Designing a nanobody against nitrogen regulatory protein P-II

How can one binder satisfy a surface where carboxylates sit right beside greasy side chains? Acidic groups need polar partners if they are to give up their water, while hydrocarbon needs close nonpolar cover. That is the problem posed by this largely helical site on nitrogen regulatory protein P-II from Sediminispirochaeta. Every structure and outcome here is computed, so what is said about binding is inference, untested by experiment.

Target sequence: MYYMILEVADSDLKEDIFLALQSIGITHASTFDGQDISGALSDELNLFSGFFRGDKIERGELMVITAQVRTREQVRDLLTNLREAEIDIDRQDIINLTLIPAVMTFSSHHGFFEEGDS

Starting nanobody (VHH): QVQLQESGGGLVQAGGSLRLSCAAAGRDFSKLSMGWFRQAPGKEREFVGTMAAKSHRKYYADSVKGRFIISRDNAKNTVYLQMNSLKPEDTAVYYCAAVDDYWFINIEQYYWGQGTQVTVSS

A model of the two together, with the target as the first chain:
């Protein structure tokens, strides 16, 4: 079992990402709205100017999706399906994905898993 | 509220083709993600393919890639499933499904048609 963290820098892809998750059998996932602040942190002037003027900090929208996934292959299939749908995930930082091995997981749909079970 | 009505099912020989239609009513069709699922006897309902409402991008199950094509006609409020190179294992009841952007992952919250039978003889 793995914990997937998927960051999507294009809010126009929300629908496509959710349908792609469904296409590989991921039916339990969570999403959070966020902002990528890397540009604001590295651009001292933009961060400073936005704060003093009361303007909204101008950043790329970020959608974070989290899910428990069974295998690394599920994630490779997700990326393959996005590419096959003609989403250029290899260009710019549109998508960032991290898999974290889970020592232990619980959910109502698959119960309790520990590392070394099965 | 969305109402879905499938049509175009029937009996077809292996290797043949069939085109399913799904007419939608009750909501702005152009804002619905439309898809197809199927259920063979004694099996769970299985994902076949979907088309995103906004981007019109298509996502398919591995078992149908290269053989099935989803399309839509917003003027007729209709989604289609073109099924080519049909195999006996494609035999199932095919369901049209529609979703708005709140419920993409939870298929129990989708709008469902009543289904149309597809039978592929060997």

Residues are numbered sequentially along each chain, without an antibody numbering scheme. At the start, the binder's CDR2 loop faces the target's Asp12, Glu15 and Asp16, its framework meets Gln22, Ser23, Asn81 and Glu84, and CDR3 reaches Gln22, Thr27 and His28. Mutations are always in the binder. Each variant is made from the running best and compared with it, beginning with the starting nanobody.

1. What happens with Ser33Glu in CDR1, plus Phe104Leu and Ile107Pro in CDR3? Prediction: the calculation disfavors the variant. Ser33 hydrogen-bonds to the target's Glu15 and touches Leu19. Glutamate gives up both and puts a negative charge beside Glu15, a likely source of repulsion. Positions 104 and 107 also lose their faint contacts.

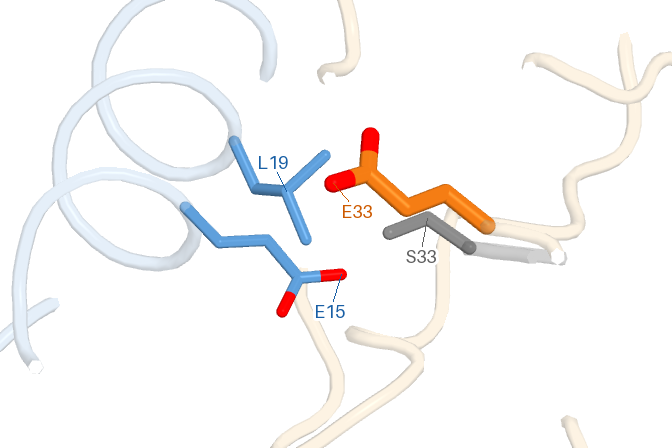
Ser33Glu beside target Glu15 and Leu19, with the old side chain gray, the new one orange and target residues blue, as in all close-ups. Only one of the repeated predictions is pictured each time, with dashes for its possible hydrogen bonds; only those that persist from model to model count as bonds in the text.

2. How does CDR2 respond to Met51Ile and Ala52Tyr? Prediction: the pair is strongly disfavored. Met51 only grazes the target's Leu19, while Ala52 rests against Glu15. A tyrosine ring may crowd that spot, but the variant has no reliable docked structure to inspect.

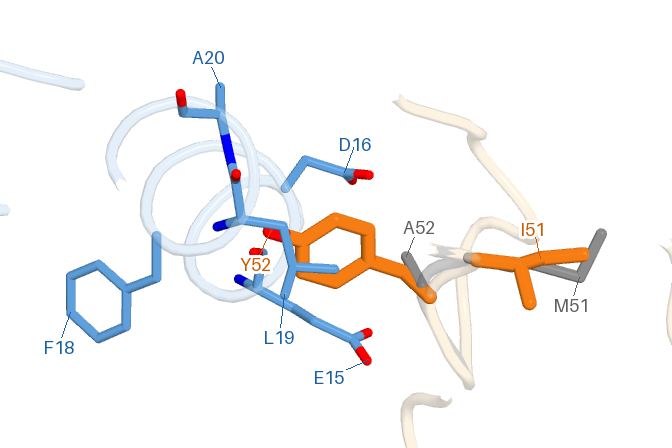
Ala52Tyr and Met51Ile overlaid on the earlier pose, near target Glu15, Asp16 and Leu19.

3. What about Ser33His, Phe104Asn and, in CDR3, Tyr110Leu? Prediction: the calculation goes heavily against them. No convincing complex emerges. The serine's hydrogen bond to target Glu15 and the tyrosine's to Gln22 are both at stake, as is a light nonpolar contact with Phe18, so the blame cannot be assigned.

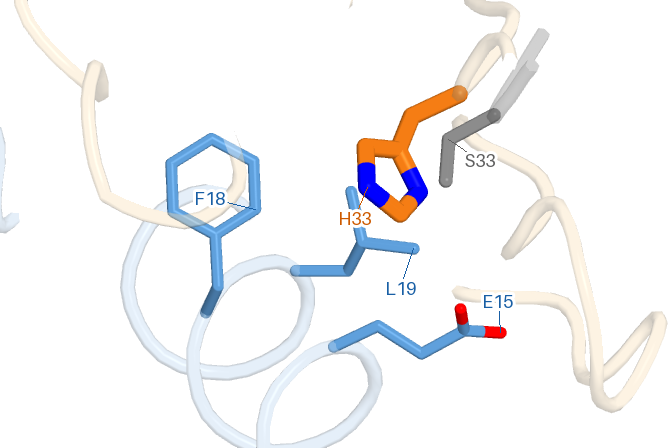
Ser33His near target Glu15, Phe18 and Leu19.

4. Suppose we combine Arg57Gly and Lys58Trp in CDR2 with Phe104Tyr? Prediction: this variant is disfavored. Arg57 forms a salt bridge with the target's Asp16, hydrogen-bonds to the backbone of Ala85 and lies against Ile87. Glycine can replace none of this, which probably matters most, and the two new rings hardly reach the target.

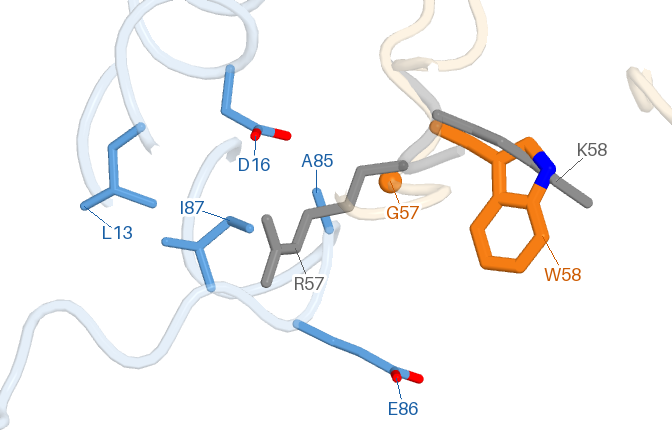
Arg57Gly and Lys58Trp near target Asp16, Ala85 and Ile87.

5. What follows from Asp101Val, Ile105Leu and Ile107Leu, all in CDR3? Prediction: the calculation favors the trio, which becomes the running best. Asp101 has no lasting contact, whereas valine meets the target's Glu15, Phe18 and Leu19. Leu105 adds Ala29 to its contacts with Thr27 and His28, and Leu107 stays clear of the target. Trading an acid for hydrocarbon beside this acidic, greasy helix plausibly helps, though that mutation is not tested alone.

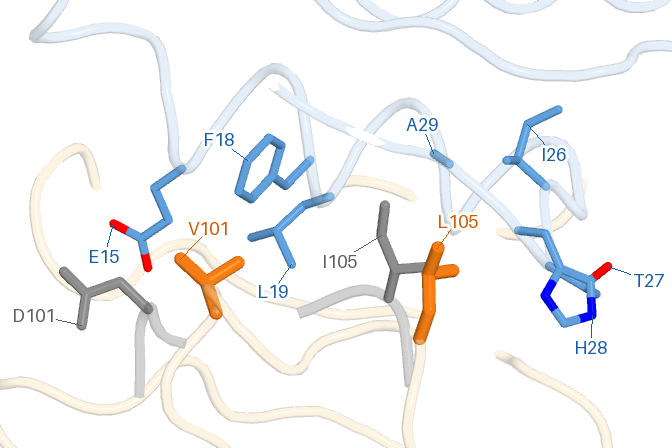
Ile105Leu and Asp101Val with target Glu15, Phe18, Leu19 and Thr27 to Ala29.

6. Where do Thr50Glu in CDR2 and Phe104Trp lead? Prediction: both together are sharply disfavored. Thr50 sits against the target's Leu19, and Phe104 now lies along Phe18, Leu21 and Gln22. A carboxylate against leucine or an oversized ring could explain why the binder finds no dependable placement.

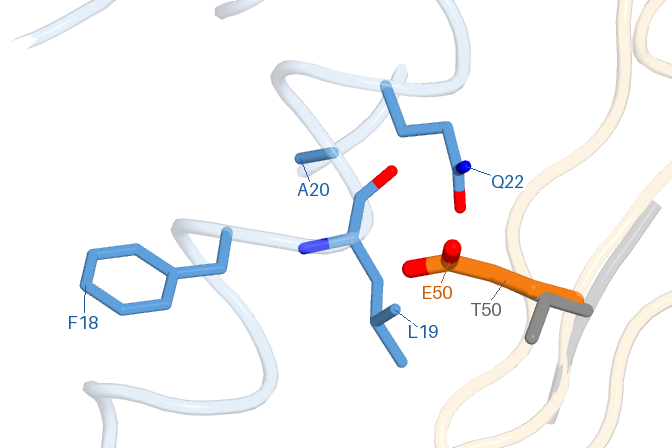
Thr50Glu overlaid on the earlier pose, near target Phe18, Leu19 and Gln22.

7. How do Lys54Asn in CDR2 and Tyr110Leu fare? Prediction: the running best is favored over them. Asn54 keeps the backbone hydrogen bond to target Glu15 but, being neutral, loses the salt bridge to Asp12. Leu110 cannot hydrogen-bond to Gln22. Either loss could account for the result.

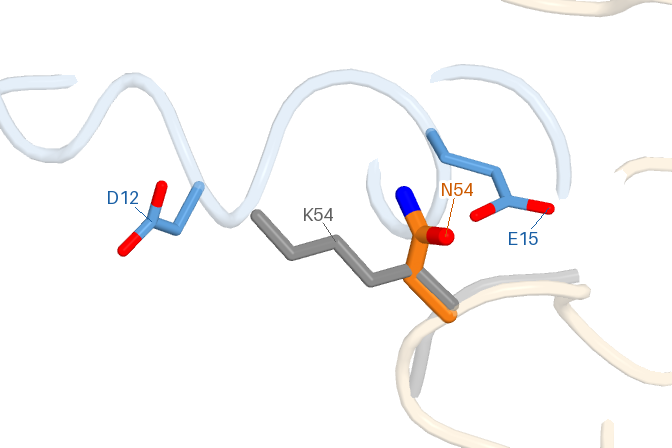
Lys54Asn near target Asp12 and Glu15.

8. What if Tyr59Gly in CDR2 accompanies Leu105Lys? Prediction: the variant is disfavored by a wide margin. Tyr59 hydrogen-bonds to the target's Asp16 and covers Leu19, Ala20 and Ala85. Glycine removes that cover, while lysine brings a charge to the contact with Thr27, His28 and Ala29. The calculation settles on no trustworthy complex.

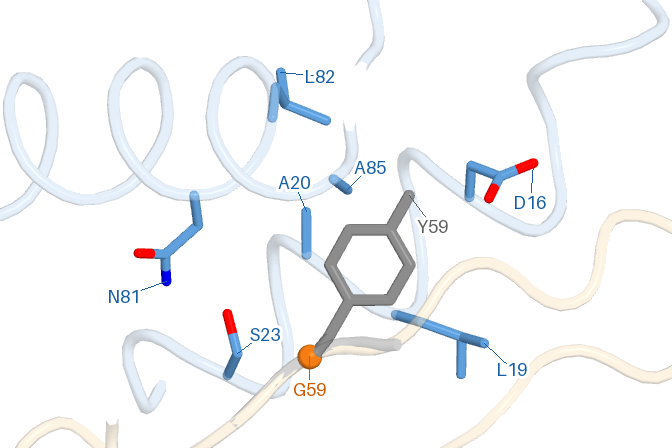
Tyr59Gly overlaid on the earlier pose, near target Asp16, Leu19, Ala20 and Ala85.

9. And Ser55Ala in CDR2, with Tyr59Arg and Phe104Asp? Prediction: the calculation strongly disfavors this set. Docking is again uncertain. Both hydroxyls that bond to the target's Asp16 are gone. Arginine might pair with that acid, but charges now replace two rings that covered nonpolar surface, probably a poor exchange.

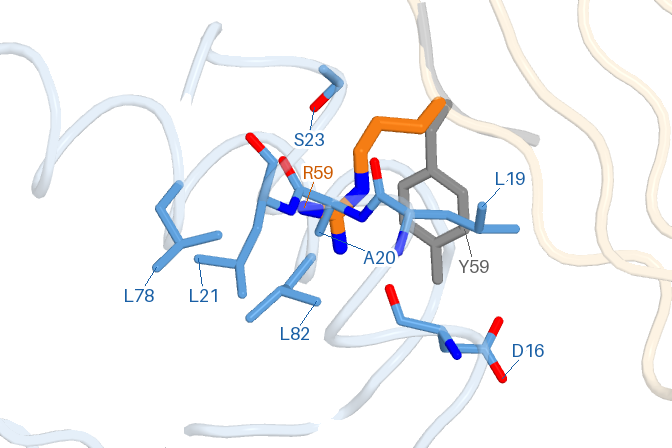
Tyr59Arg overlaid on the earlier pose, near target Asp16, Leu19 and Ala20.

10. What do Tyr102Leu and Phe104Tyr do to CDR3? Prediction: they are disfavored. Position 102 is marginal before and after. Tyr104 gains a hydrogen bond to target Glu15 and shifts from Leu21 toward Leu19, while the binder's Ser33 and Val101 lose touch with Leu19. The new bond may not repay the disturbed packing.

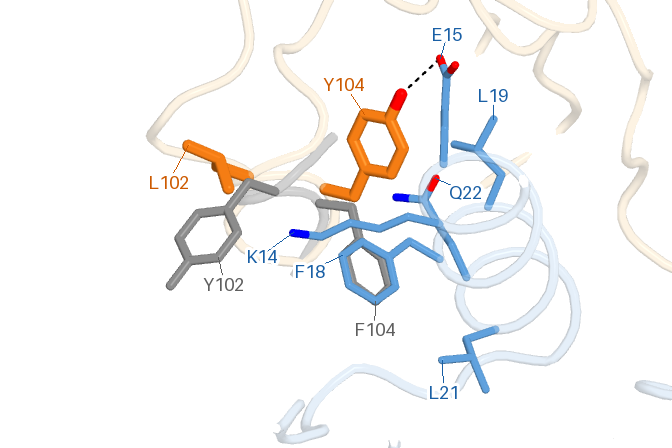
Phe104Tyr and Tyr102Leu near target Lys14, Glu15, Phe18 and Leu19.

11. How about Ala52Gly, Leu105Tyr and Tyr110Ile? Prediction: the calculation heavily favors the running best. The variant cannot be placed with confidence. It removes a methyl group from beside target Glu15, adds bulk near Thr27 and deletes the hydroxyl bonded to Gln22, and any of these could be responsible.

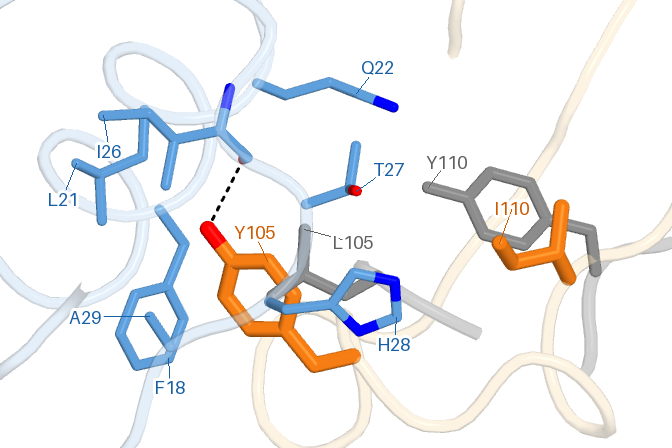
Leu105Tyr and Tyr110Ile near target Gln22, Thr27 and His28.

12. What comes of Ala52His and Lys58Tyr? Prediction: the pair is disfavored. His52 hydrogen-bonds to the target's Glu15 and Asp16 and touches Leu19, but the binder's Ser33 and Ala53 lose their own bonds to Glu15. Histidine seems to gain its contacts at its neighbors' expense. Position 58 still only brushes Ala85.

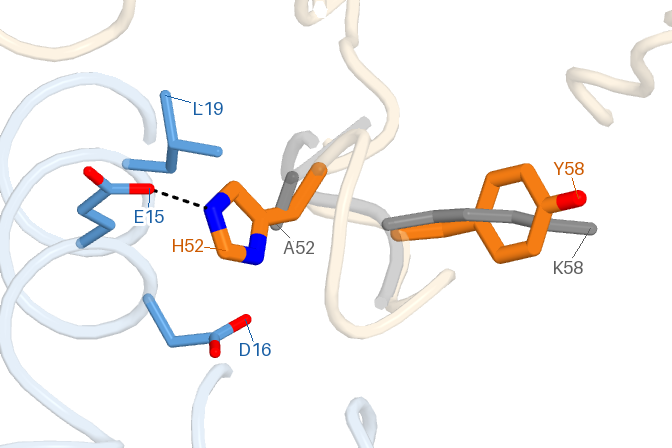
Ala52His and Lys58Tyr near target Glu15, Asp16 and Leu19.

13. What is the effect of Lys58Thr with Phe104Ile? Prediction: favored by the calculation, this becomes the running best. Ile104 trades the target's Leu21 for Glu15 and Leu19, keeping Phe18, Gln22 and its backbone bond to Gln22. The binder's Leu105 moves from Thr27 and His28 onto Leu21 and Gln22. Thr58 remains peripheral, so a closer fit of CDR3 along the helix is the likelier explanation.

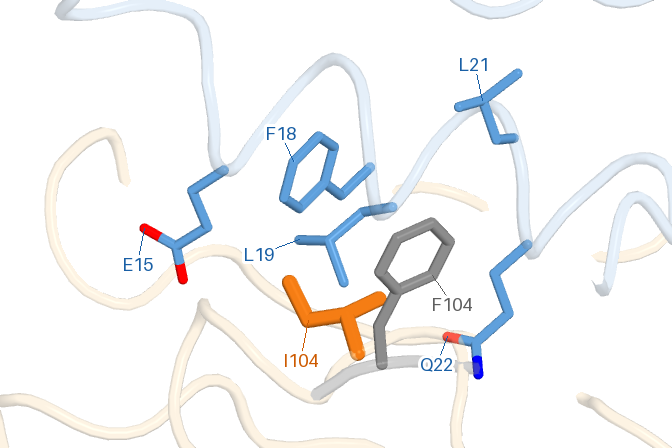
Phe104Ile with target Glu15, Phe18, Leu19, Leu21 and Gln22.

14. What if Ile104Phe is paired with Leu107Met? Prediction: the calculation disfavors the change. The restored ring reaches only the target's Phe18 and Gln22, and the backbone hydrogen bond disappears. The binder's Leu105 lets go of Leu21 and Gln22. Since Met107 makes no lasting contact, this supports the case for isoleucine without isolating it.

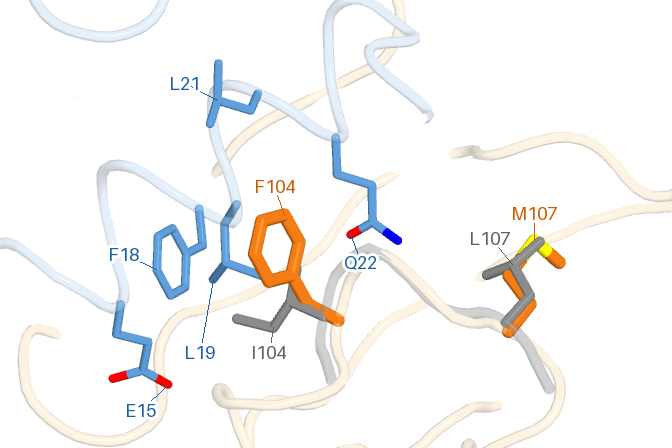
Ile104Phe and Leu107Met near target Phe18, Leu19, Leu21 and Gln22.

15. How does CDR1 take Ser33Pro and Met34Ala? Prediction: the variant is favored and takes over as the running best. Proline exchanges the hydrogen bond to target Glu15 for close contact with Glu15 and Leu19, while position 34 stays out of the interface. The binder's Ile104 and Tyr110 lose their hydrogen bonds to Gln22, so contacts alone hardly explain the gain. Proline may also stiffen the loop.

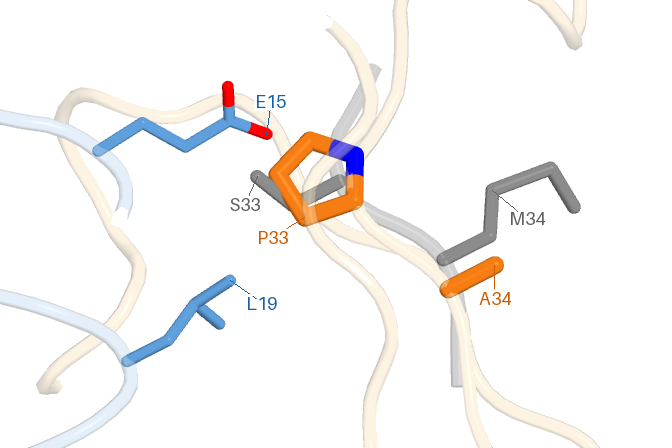
Ser33Pro and Met34Ala near target Glu15 and Leu19.

16. What should we expect of Thr50Arg and Tyr110Val? Prediction: the calculation comes down hard against them. No credible binding arrangement appears. Like glutamate earlier, arginine puts a longer, charged side chain where threonine meets the target's Leu19. Tyr110 now only skims Gln22, though its replacement may matter too.

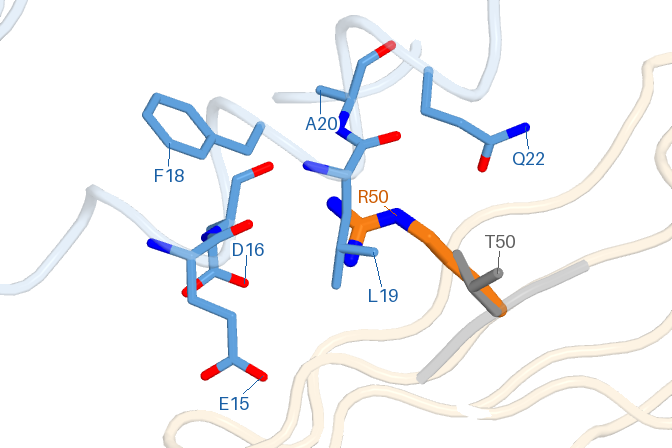
Thr50Arg overlaid on the earlier pose, near target Glu15, Leu19 and Gln22.

17. What changes with Tyr59Phe and Val101His? Prediction: the variant is neither favored nor disfavored, and the running best stands. Phe59 loses the hydrogen bond to target Asp16 but keeps the ring's contacts and adds Asn81. His101 leaves Glu15 and just grazes Phe18. Unless the mutations offset each other, the ring at 59 matters more than its hydroxyl.

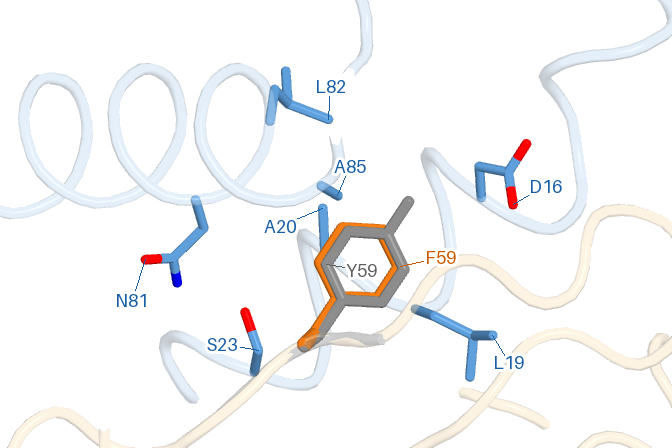
Tyr59Phe with target Asp16, Leu19, Ala20, Asn81 and Ala85.

18. What results from Pro33Ser, Leu105Val and Tyr110Val? Prediction: this combination is greatly disfavored. Ser33 still touches the target's Glu15 and Leu19, but the shorter Val105 leaves Leu21, Gln22 and Thr27 for Thr31. The binder's Ile104 loses Leu19 and Gln22, and Val110 makes no steady contact. CDR3 appears to have slipped from the helix.

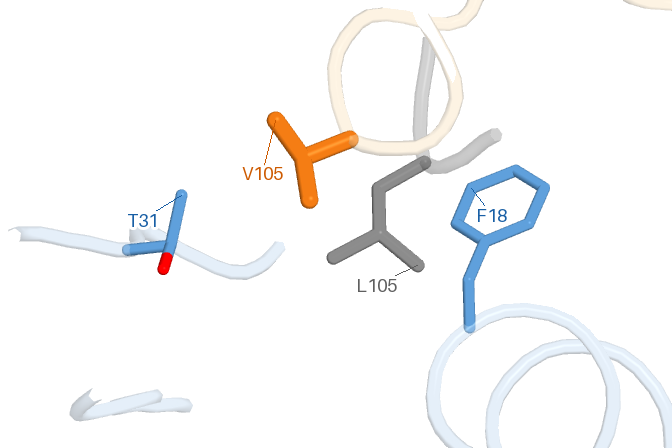
Leu105Val, with the old binder overlaid on the new pose, near target Phe18 and Thr31.

The overall best is variant 15, which carries Ser33Pro, Met34Ala, Lys58Thr, Asp101Val, Phe104Ile, Ile105Leu and Ile107Leu. The calculation favors it strongly over the start and models its interface with confidence.

Final sequence: QVQLQESGGGLVQAGGSLRLSCAAAGRDFSKLPAGWFRQAPGKEREFVGTMAAKSHRTYYADSVKGRFIISRDNAKNTVYLQMNSLKPEDTAVYYCAAVDVYWILNLEQYYWGQGTQVTVSS

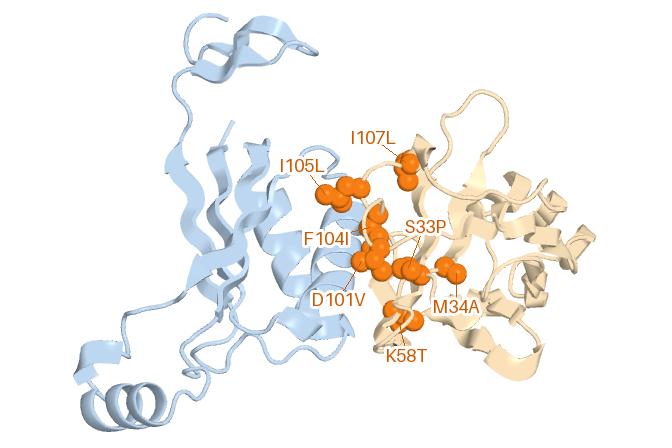
The whole final complex, with the target pale blue, the binder pale orange and side chains that differ from the start as orange spheres.

So what does this target want from a binder? For its acids, the predictions favor keeping positive or hydrogen-bonding partners: Lys54 for Asp12, Ser55 and Arg57 for Asp16, the Ala53 and Lys54 backbone for Glu15, and Lys65 for Glu84. For its Phe18, Leu19, Leu21 and Gln22, they favor compact, uncharged cover from Pro33, Thr50, Ile104 and Leu105, with alanine at 52, an aromatic ring at 59 and framework Phe47 alongside. Position 101 appears more tolerant.

The predictions disfavor variants that put an acid beside the target's Glu15, a charge at binder positions 50, 59, 104 or 105, or a ring at 52. Every variant replacing Tyr110 is also disfavored, despite its faint final contact. Because mutations always come in groups, these preferences are inferences, and they suggest that a new hydrogen bond is not worth displacing the contacts around it.